The target is a surface-adhesin E family protein from an unclassified Sphingorhabdus.

Target sequence: MRTFLIFLACLPSTSLASSRAPQADWRIVNWSDDVLLYVDHNSIQKSKSLVAYSAKIVFLKDASLSEVISQTEVRCDTRMSRNLKVSGVSKAGRTTAERASRVWRSVEAGTNVEREMQSVCM

Starting nanobody, numbered sequentially along the chain: QVQLVESGGGLVRTGGSLRLSCAASGSSVSYLYMKWYRQAPGLQREWIATITYYGLKFYASSVEGRFTGSRENEETVYLYLNNLEPEDTAVYYCEVRLDDSSRTYWGQGTQVTVSS

Computed backbone of the complex, before any changes:
């Protein structure tokens, strides 16, 4: 196994620089008196009509939740969405994360995901 | 118009168990979460559990380890109450929030009474 460590040096490129994660660029796409909805514009990855991104809901007045962040995919041409992973922070500061169901669902008018889709789809 | 119906309350002895259900209907918009609250006589309403449609679950420290929430389907959530104590006596309410950032709805409540 020690010979494997020697082979790790063949691409030393940016080993220090590549360790930095990009900063999020949270931009608001919907709001009310007690919630803010954001999309991270630095997370947007497009492949044809499929768009993957991070979205965040901040709960200003909720008794239990502080925020929820989802890893979301949208098909812009068919108006379908799904969540891949979800993480959340409670008002007490507890953090949890789960894989989402990954089931595709129609994007309905008036929903948070419709506002996200309007932001990330051209 | 969303309608919420809680059910499953009743009278149990200390150490007993109940299953509450919260069923929502009448929305053309998906749900974001369902929550359970309770209110004992003379006390403020207390949040006890949140079940999001994303699968996240959160519990108040007063019930964690004894109460468990689960989602049956897109419209129905259960709350399993175990090792009940007289201090758990309350009206239990559910709240649903729609996935449009603005609308929440409450049920009428279901009474849980724990006798010694």
């Amino acid at each position: 196994m020690r010979t494997f460590l020697i082979f790790l040096a063949c691409l030393p490129s940016t080993s220090l620089a590549s360790s930095r994660a990009p900063q999020a660029d949270w931009r608001i796409v919907n709001w009310s008196d007690d919630v803010l909805l954001y999309v991270d514009h630095n997370s947007i990855q497009k492949s044809k009509s499929l768009v993957a991104y991070s979205a965040k809901i901040v709960f200003l007045k909720d008794a239990s939740l502080s925020e929820v962040i989802s890893q979301t995919e949208v098909r812009c041409d068919t108006r379908m969405s799904r969540n891949l992973k979800v993480s959340g922070v409670s008002k007490a500061g507890r953090t949890t994360a789960e894989r989402a169901s990954r089931v595709w669902r129609s994007v309905e008018a008036g929903t948070n995901v419709e506002r996200e889709m309007q932001s990330v789809c051209m | 118009q969303v309608q919420l119906v809680e059910s499953g309350g009743g009278l149990v002895r200390t150490g007993g168990s109940l299953r509450l259900s919260c069923a929502a209907s009448g929305s053309s918009v998906s749900y974001l979460y369902m929550k359970w609250y309770r209110q004992a006589p003379g006390l403020q309403r207390e949040w006890i559990a949140t079940i999001t449609y994303y699968g996240l679950k959160f519990y108040a420290s007063s019930v964690e380890g004894r109460f468990t929430g689960s989602r049956e389907n897109e419209e129905t959530v259960y709350l399993y109450l175990n090792n009940l104590e007289p201090e758990d006596t309350a009206v239990y309410y559910c709240e649903v929030r729609l996935d449009d950032s603005s609308r929440t709805y409450w049920g009428q409540g279901t009474q849980v009474t724990v006798s010694s």

All structures and binding outcomes here are computed predictions, and none has been checked by experiment.

## Mutant 1: K35R and L56Y

The starting nanobody served as the template. Its Lys35, in CDR1, formed a salt bridge with target Asp62 and a hydrogen bond with Ser64. Its Leu56, in CDR2, lay against target Val68, Val86, Ser87 and residues 96 to 98.

The pair gave a large predicted loss in binding, and no reliable pose emerged. Both replacements were bulkier, so crowding was plausible at either site.

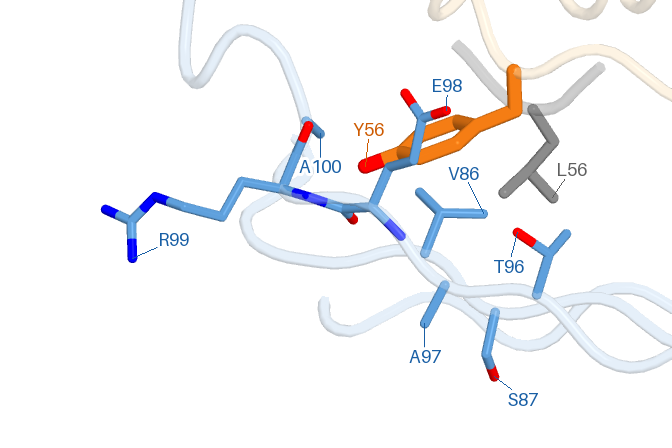
L56Y overlaid on the template's pose near target Val86 and Thr96, with the old side chain gray, the new one orange and target residues blue. Throughout, dashed lines are the polar contacts of just the one model drawn; the discussion ignores those that don't recur across predictions.

## Mutant 2: G55I and L56E

Binder Gly55 only grazed target Glu98, while Leu56 covered the patch around the two valines.

These changes were predicted to weaken binding, and the complex could not be modelled with confidence. A glutamate would probably be uncomfortable between valines and next to Glu98, though losing the flexible glycine may also have strained the loop.

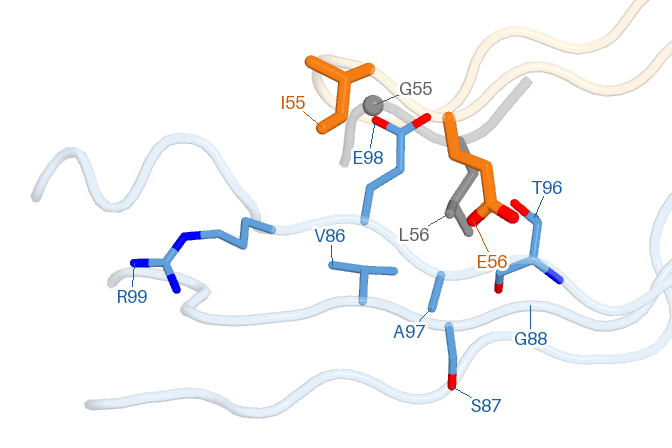
G55I and L56E overlaid on the template's pose near target Val86 and Glu98.

## Mutant 3: F58L and S102Y

Binder Phe58, in CDR2, rested on target Leu65, Gly88, Ser90 and Thr96. Ser102, in CDR3, had no lasting contact.

The result was a large predicted gain, and this mutant became the template. Leu58 kept only Leu65, but Tyr102 hydrogen-bonded to target Asn30 and Asn112 and packed against Trp31, Ser32, Val35 and Asn112. The ring's reach onto unused surface was the likelier explanation, although the two changes came together.

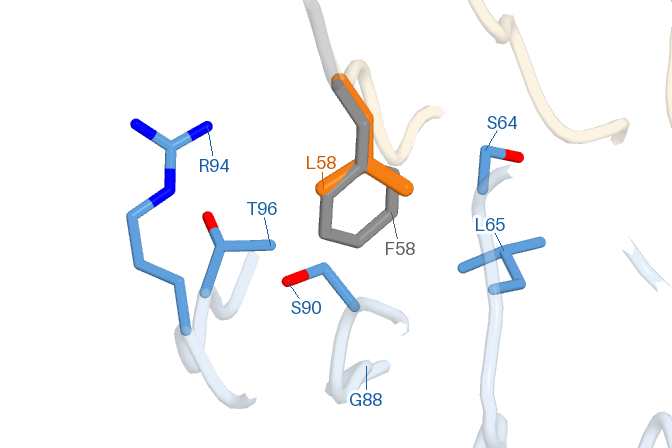
F58L beside target Leu65, Gly88, Ser90 and Thr96.

## Mutant 4: Y59E

Binder Tyr59, in CDR2, made no steady contact with the target.

Predicted binding was essentially unchanged, and the template stayed. Glu59 did not engage the target either, which probably explains why such different chemistry was tolerated.

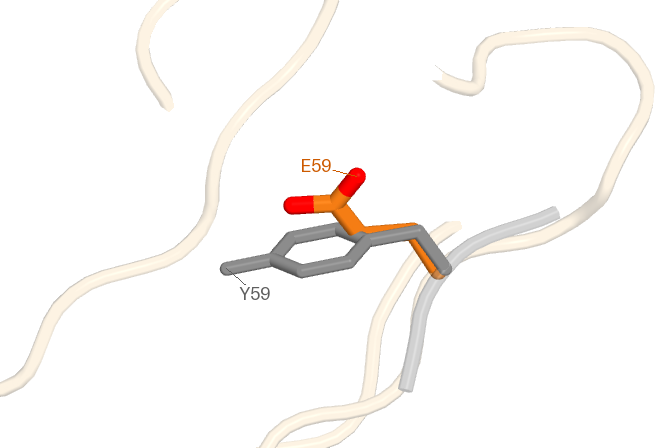
Y59E, with no target residue close enough to draw.

## Mutant 5: Y53L

In the template, CDR2 residue Tyr53 leaned on target Arg105 and hydrogen-bonded to it.

Leucine made little difference to predicted binding and was not kept. It lost the Arg105 contact and found no other, suggesting that this interaction contributed little.

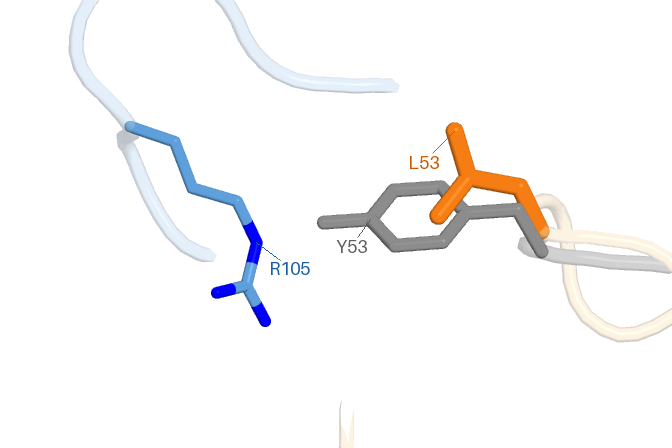
Y53L near target Arg105.

## Mutant 6: Y53W and R97Y

Binder Tyr53 contacted target Arg105. Arg97, in CDR3, formed a salt bridge with target Asp34 and touched Val35.

Together the changes were predicted to weaken binding sharply. Trp53 still lay against Arg105, and Tyr97 against Asp34 and Val35, but the hydrogen bond and salt bridge were gone. Given the tolerance just seen at 53, the missing charge at 97 was the stronger suspect.

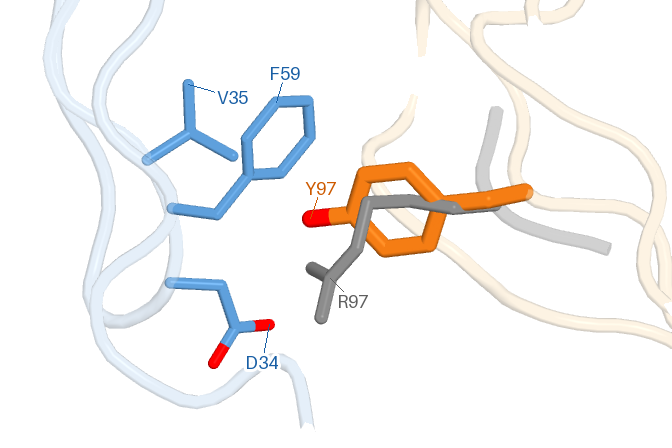
R97Y beside target Asp34, Val35 and Phe59.

## Mutant 7: L58G and Y102N

Binder Leu58 touched target Leu65, and Tyr102 spanned the surface from Asn30 to Asn112.

A large predicted loss followed, with no trustworthy pose. Glycine has no side chain to pack, and asparagine can hydrogen-bond but lacks a ring's breadth, so two separate patches probably lost their cover.

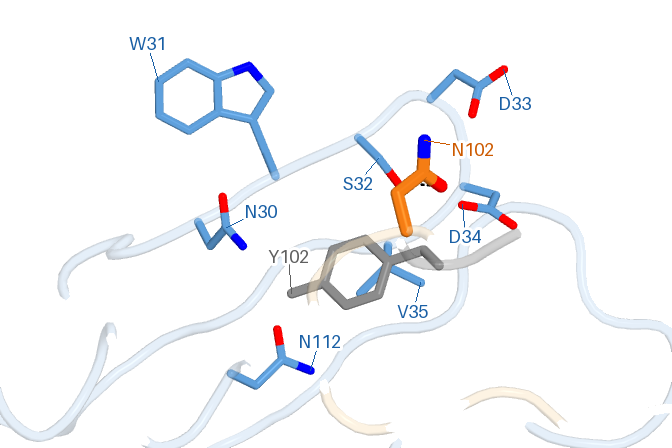
Y102N near target Asn30, Trp31, Val35 and Asn112.

## Mutant 8: K35T

This change replaced only the binder lysine that paired with target Asp62 and Ser64.

It was predicted to weaken binding. Thr35 merely brushed Ser64 and made no salt bridge, suggesting that the site needed lysine's length and positive charge to reach the acidic loop.

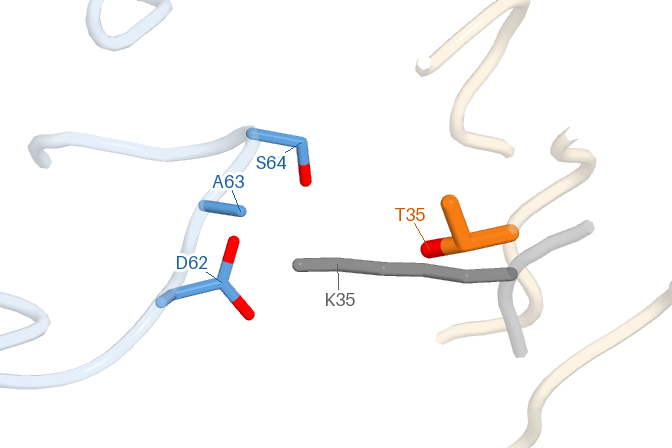
K35T beside target Asp62, Ala63 and Ser64.

## Mutant 9: Y54L and L58F

Binder Tyr54, in CDR2, sat against target Asn83 and Val86, while Leu58 reached only Leu65.

The combination brought a predicted gain and became the template. Leu54 kept both of tyrosine's partners, and the restored Phe58 again covered Leu65, Gly88, Ser90 and Thr96. Binder Thr52 also settled against Leu65. Broader packing by the ring may have helped, but neither change was tried alone.

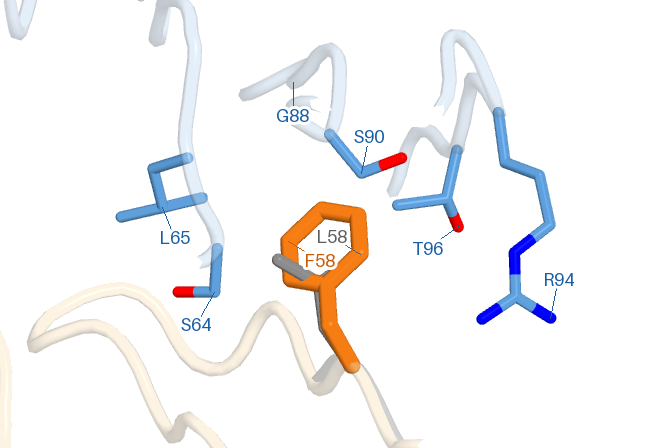
L58F beside target Leu65, Gly88, Ser90 and Thr96.

## Mutant 10: L56W and D100L

Binder Leu56 occupied its patch around target Val68 and Val86. Asp100, in CDR3, touched target Gly110.

Predicted binding fell steeply, and no dependable pose was found. Tryptophan may have been too big for the leucine site, as tyrosine may have been earlier, though D100L could have contributed.

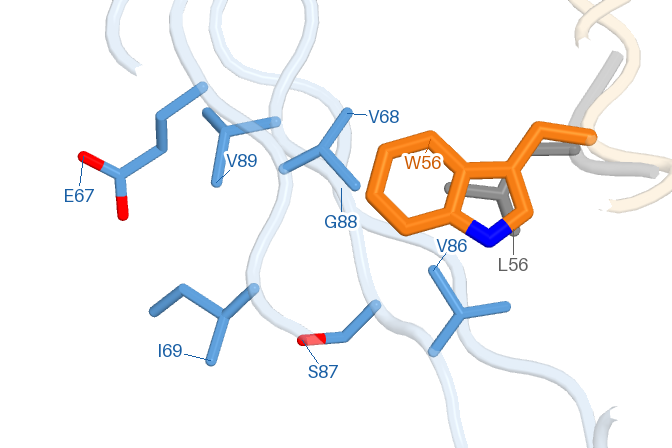
L56W overlaid on the template's pose near target Val68, Val86 and Ser87.

## Mutant 11: R97Y

Binder Arg97, the partner of target Asp34 and Val35, was now changed by itself.

That was enough for a large predicted loss. Tyr97 hydrogen-bonded to Asp34 and still touched Val35, while binder Asp99 lost its hydrogen bonds to target Asn112. A neutral hydroxyl was apparently a poor substitute for the salt bridge, which fitted the result of mutant 6.

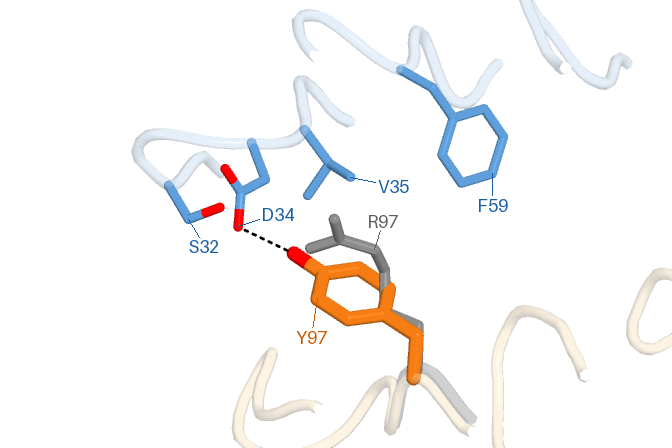
R97Y beside target Ser32, Asp34 and Val35.

## Mutant 12: Y53N and F58S

Binder Tyr53 had no steady partner in this template, whereas Phe58 lay across target Leu65, Gly88, Ser90 and Thr96.

The outcome was a predicted loss. Asn53 made no steady contact and Ser58 scarcely reached Leu65, from which binder Thr50 and Thr52 also disengaged. The small polar serine probably undermined a shared hydrophobic cluster around that target leucine.

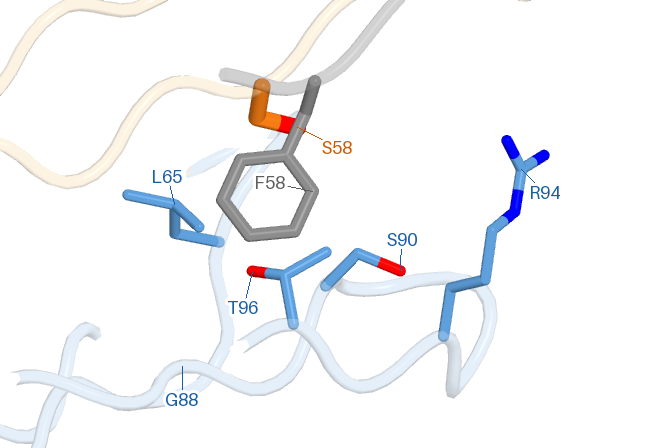
F58S near target Leu65, Gly88, Ser90 and Thr96.

## Mutant 13: D100G

Binder Asp100 rested against target Gly110 without forming a salt bridge.

Glycine was predicted to strengthen binding, and this mutant became the template. The backbone of Gly100 hydrogen-bonded to target Asn30, although binder Asp99 gave up one hydrogen bond to Asn112. Added flexibility, or removal of an unpaired charge, may have let CDR3 sit more comfortably.

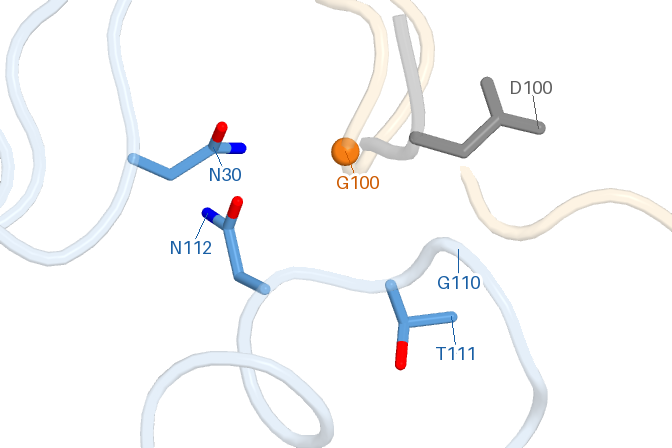
D100G near target Asn30, Gly110, Thr111 and Asn112.

## Mutant 14: Y102L

Binder Tyr102 hydrogen-bonded to target Asn30 and Asn112 and packed against both, as well as Trp31, Ser32 and Val35.

With leucine there, predicted binding weakened greatly. Leu102 barely reached Ser32, and the bond from binder Gly100 to Asn30 disappeared too. Hydrophobicity alone was apparently insufficient on a surface that suited a long, flat side chain.

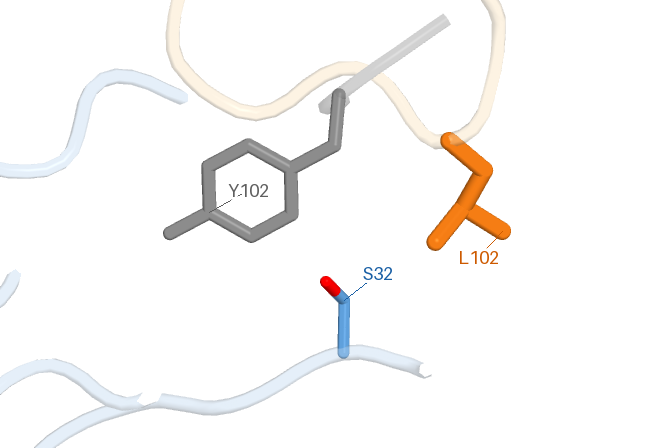
Y102L near target Ser32, with the template overlaid on the mutant's pose.

## Mutant 15: L32D and Y33R

In CDR1, Leu32 packed against target Ile57 and Phe59. Tyr33 touched target Phe59 and Leu65 and hydrogen-bonded to Asp62.

This pair produced a large predicted loss. Arg33 formed salt bridges with Asp34 and Asp62 and kept Phe59, but Asp32 hardly touched Phe59 and lost Ile57. The new bridges likely could not repay the cost of putting charges on a hydrophobic patch, especially as binder Lys35 and Arg97 already served those aspartates.

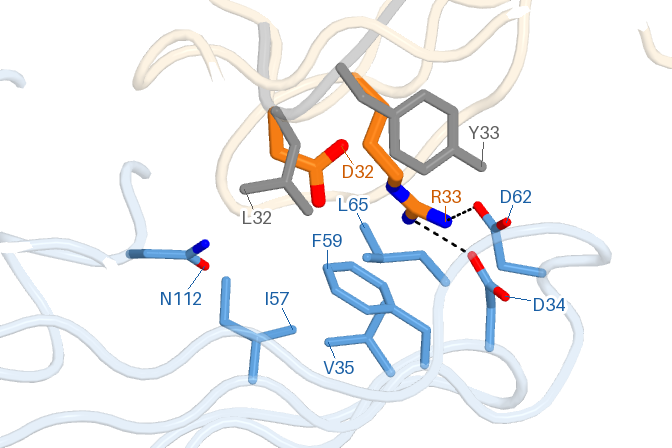
L32D and Y33R near target Asp34, Ile57, Phe59 and Asp62.

## Mutant 16: K35M and F58A

Binder Lys35 held target Asp62 and Ser64, and Phe58 covered Leu65, residues 88 to 90 and Thr96.

Binding was predicted to be much weaker, and the pose became uncertain. Methionine offered roughly lysine's length without its charge, and alanine removed the ring. Either could have hurt, consistent with mutants 8 and 12.

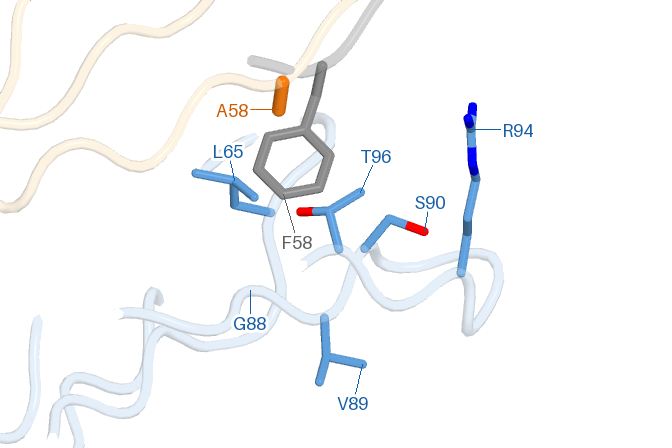
F58A near target Leu65, Val89, Ser90 and Thr96.

## Mutant 17: R97I and Y102S

Binder Arg97 paired with target Asp34, while Tyr102 covered the adjoining surface around Asn30, Val35 and Asn112.

Replacing both led to a large predicted loss. Ile97 only skimmed target Asp62, and Ser102 touched just Asp34. CDR3 had probably lost both of its main anchors, each already sensitive when changed alone.

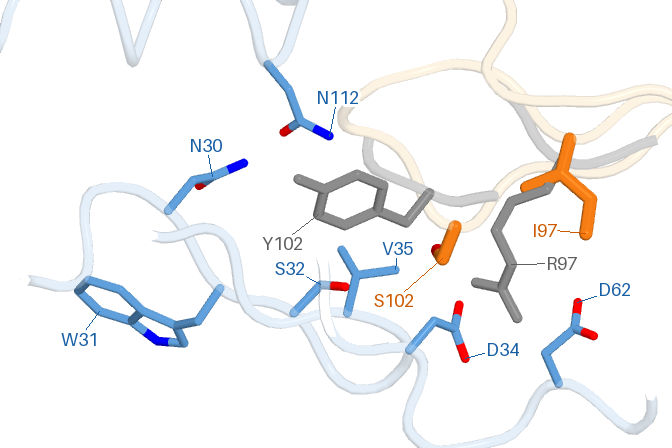
R97I and Y102S near target Asn30, Asp34, Val35 and Asn112.

## Mutant 18: F58Y and G100L

Binder Phe58 packed against target Leu65, residues 88 to 90 and Thr96. Gly100 bonded to target Asn30 through its backbone.

The changes were predicted to weaken binding. Tyr58 hydrogen-bonded to Thr96 and the Gly88 backbone but packed only against Leu65 and Ser90. Leu100 kept the Asn30 bond, added one to Asn112 and touched Gly110, Thr111 and Arg115. These contacts did not clearly explain the loss, though burying a hydroxyl or stiffening the loop could have carried a cost.

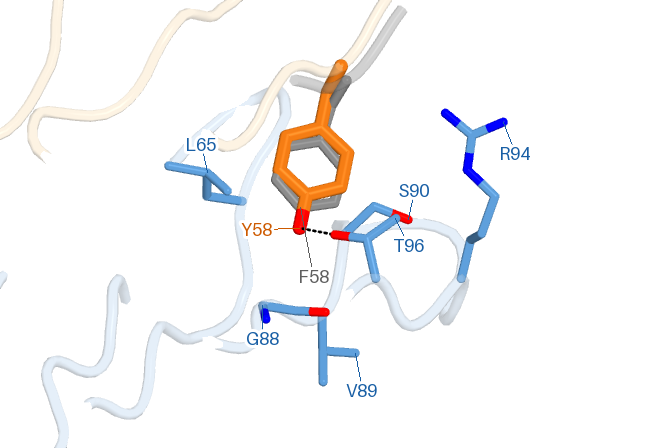
F58Y beside target Leu65, Gly88, Ser90 and Thr96.

## Mutant 19: Y102F

This change removed only the hydroxyl from binder Tyr102, which hydrogen-bonded to target Asn30 and Asn112.

Predicted binding held about level, so the template was retained. Phe102 lost those bonds but kept all the packing, while binder Asp99 and Gly100 picked up hydrogen bonds to Asn112. Alongside the leucine result, this suggested that the ring mattered more than the hydroxyl.

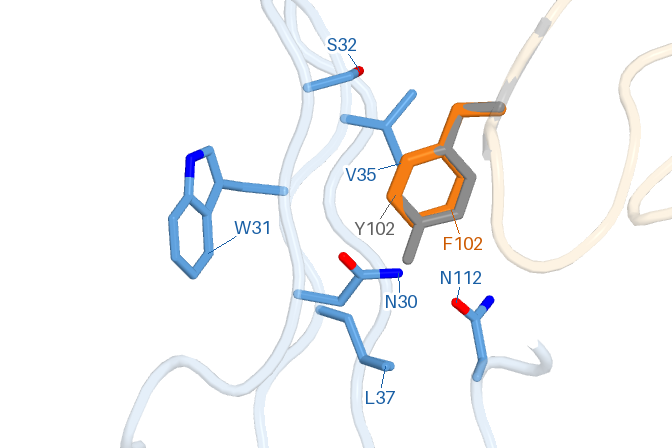
Y102F beside target Asn30, Trp31, Ser32, Val35 and Asn112.

## What the predictions favor

The best design was mutant 13, carrying Y54L, D100G and S102Y relative to the start. It had a confidently modelled interface and a large predicted gain in binding over the starting nanobody.

Final sequence: QVQLVESGGGLVRTGGSLRLSCAASGSSVSYLYMKWYRQAPGLQREWIATITYLGLKFYASSVEGRFTGSRENEETVYLYLNNLEPEDTAVYYCEVRLDGSYRTYWGQGTQVTVSS

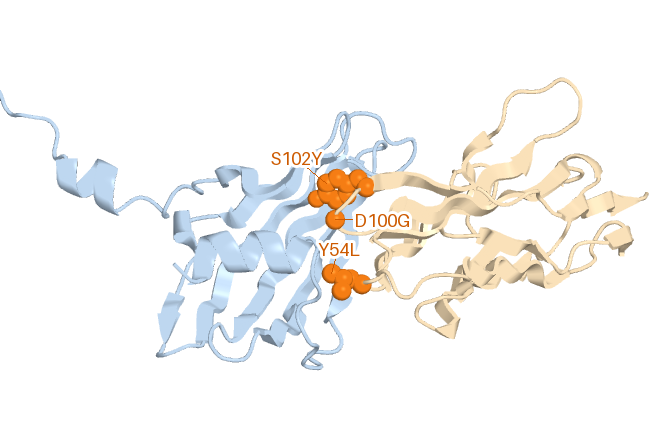
The final complex, with the target pale blue, the binder pale orange and side chains that differ from the start as orange spheres.

The clearest preferences came from single changes. The predictions favored an aromatic ring at binder position 102, tyrosine or phenylalanine, over target Asn30, Trp31, Ser32, Val35 and Asn112. They also favored positive side chains facing two target aspartates, Arg97 for Asp34 and Lys35 for Asp62, and glycine over aspartate at 100.

The evidence for the hydrophobic contacts came from paired changes and was less direct. It favored Leu32 and Tyr33 over target Phe59, Leu56 at Val68 and Val86, and Phe58 across Leu65 and the Gly88 strand. Leucine was accommodated at binder position 54, and the single changes at 53 and 59 made little difference.

The predictions argued against neutralizing binder positions 35 or 97, losing the ring at 102, shrinking 58 to a tiny side chain, putting bulk or a negative charge at 56, and charging 32 and 33. Extra hydrogen bonds or salt bridges did not reliably help when they came at the expense of existing packing.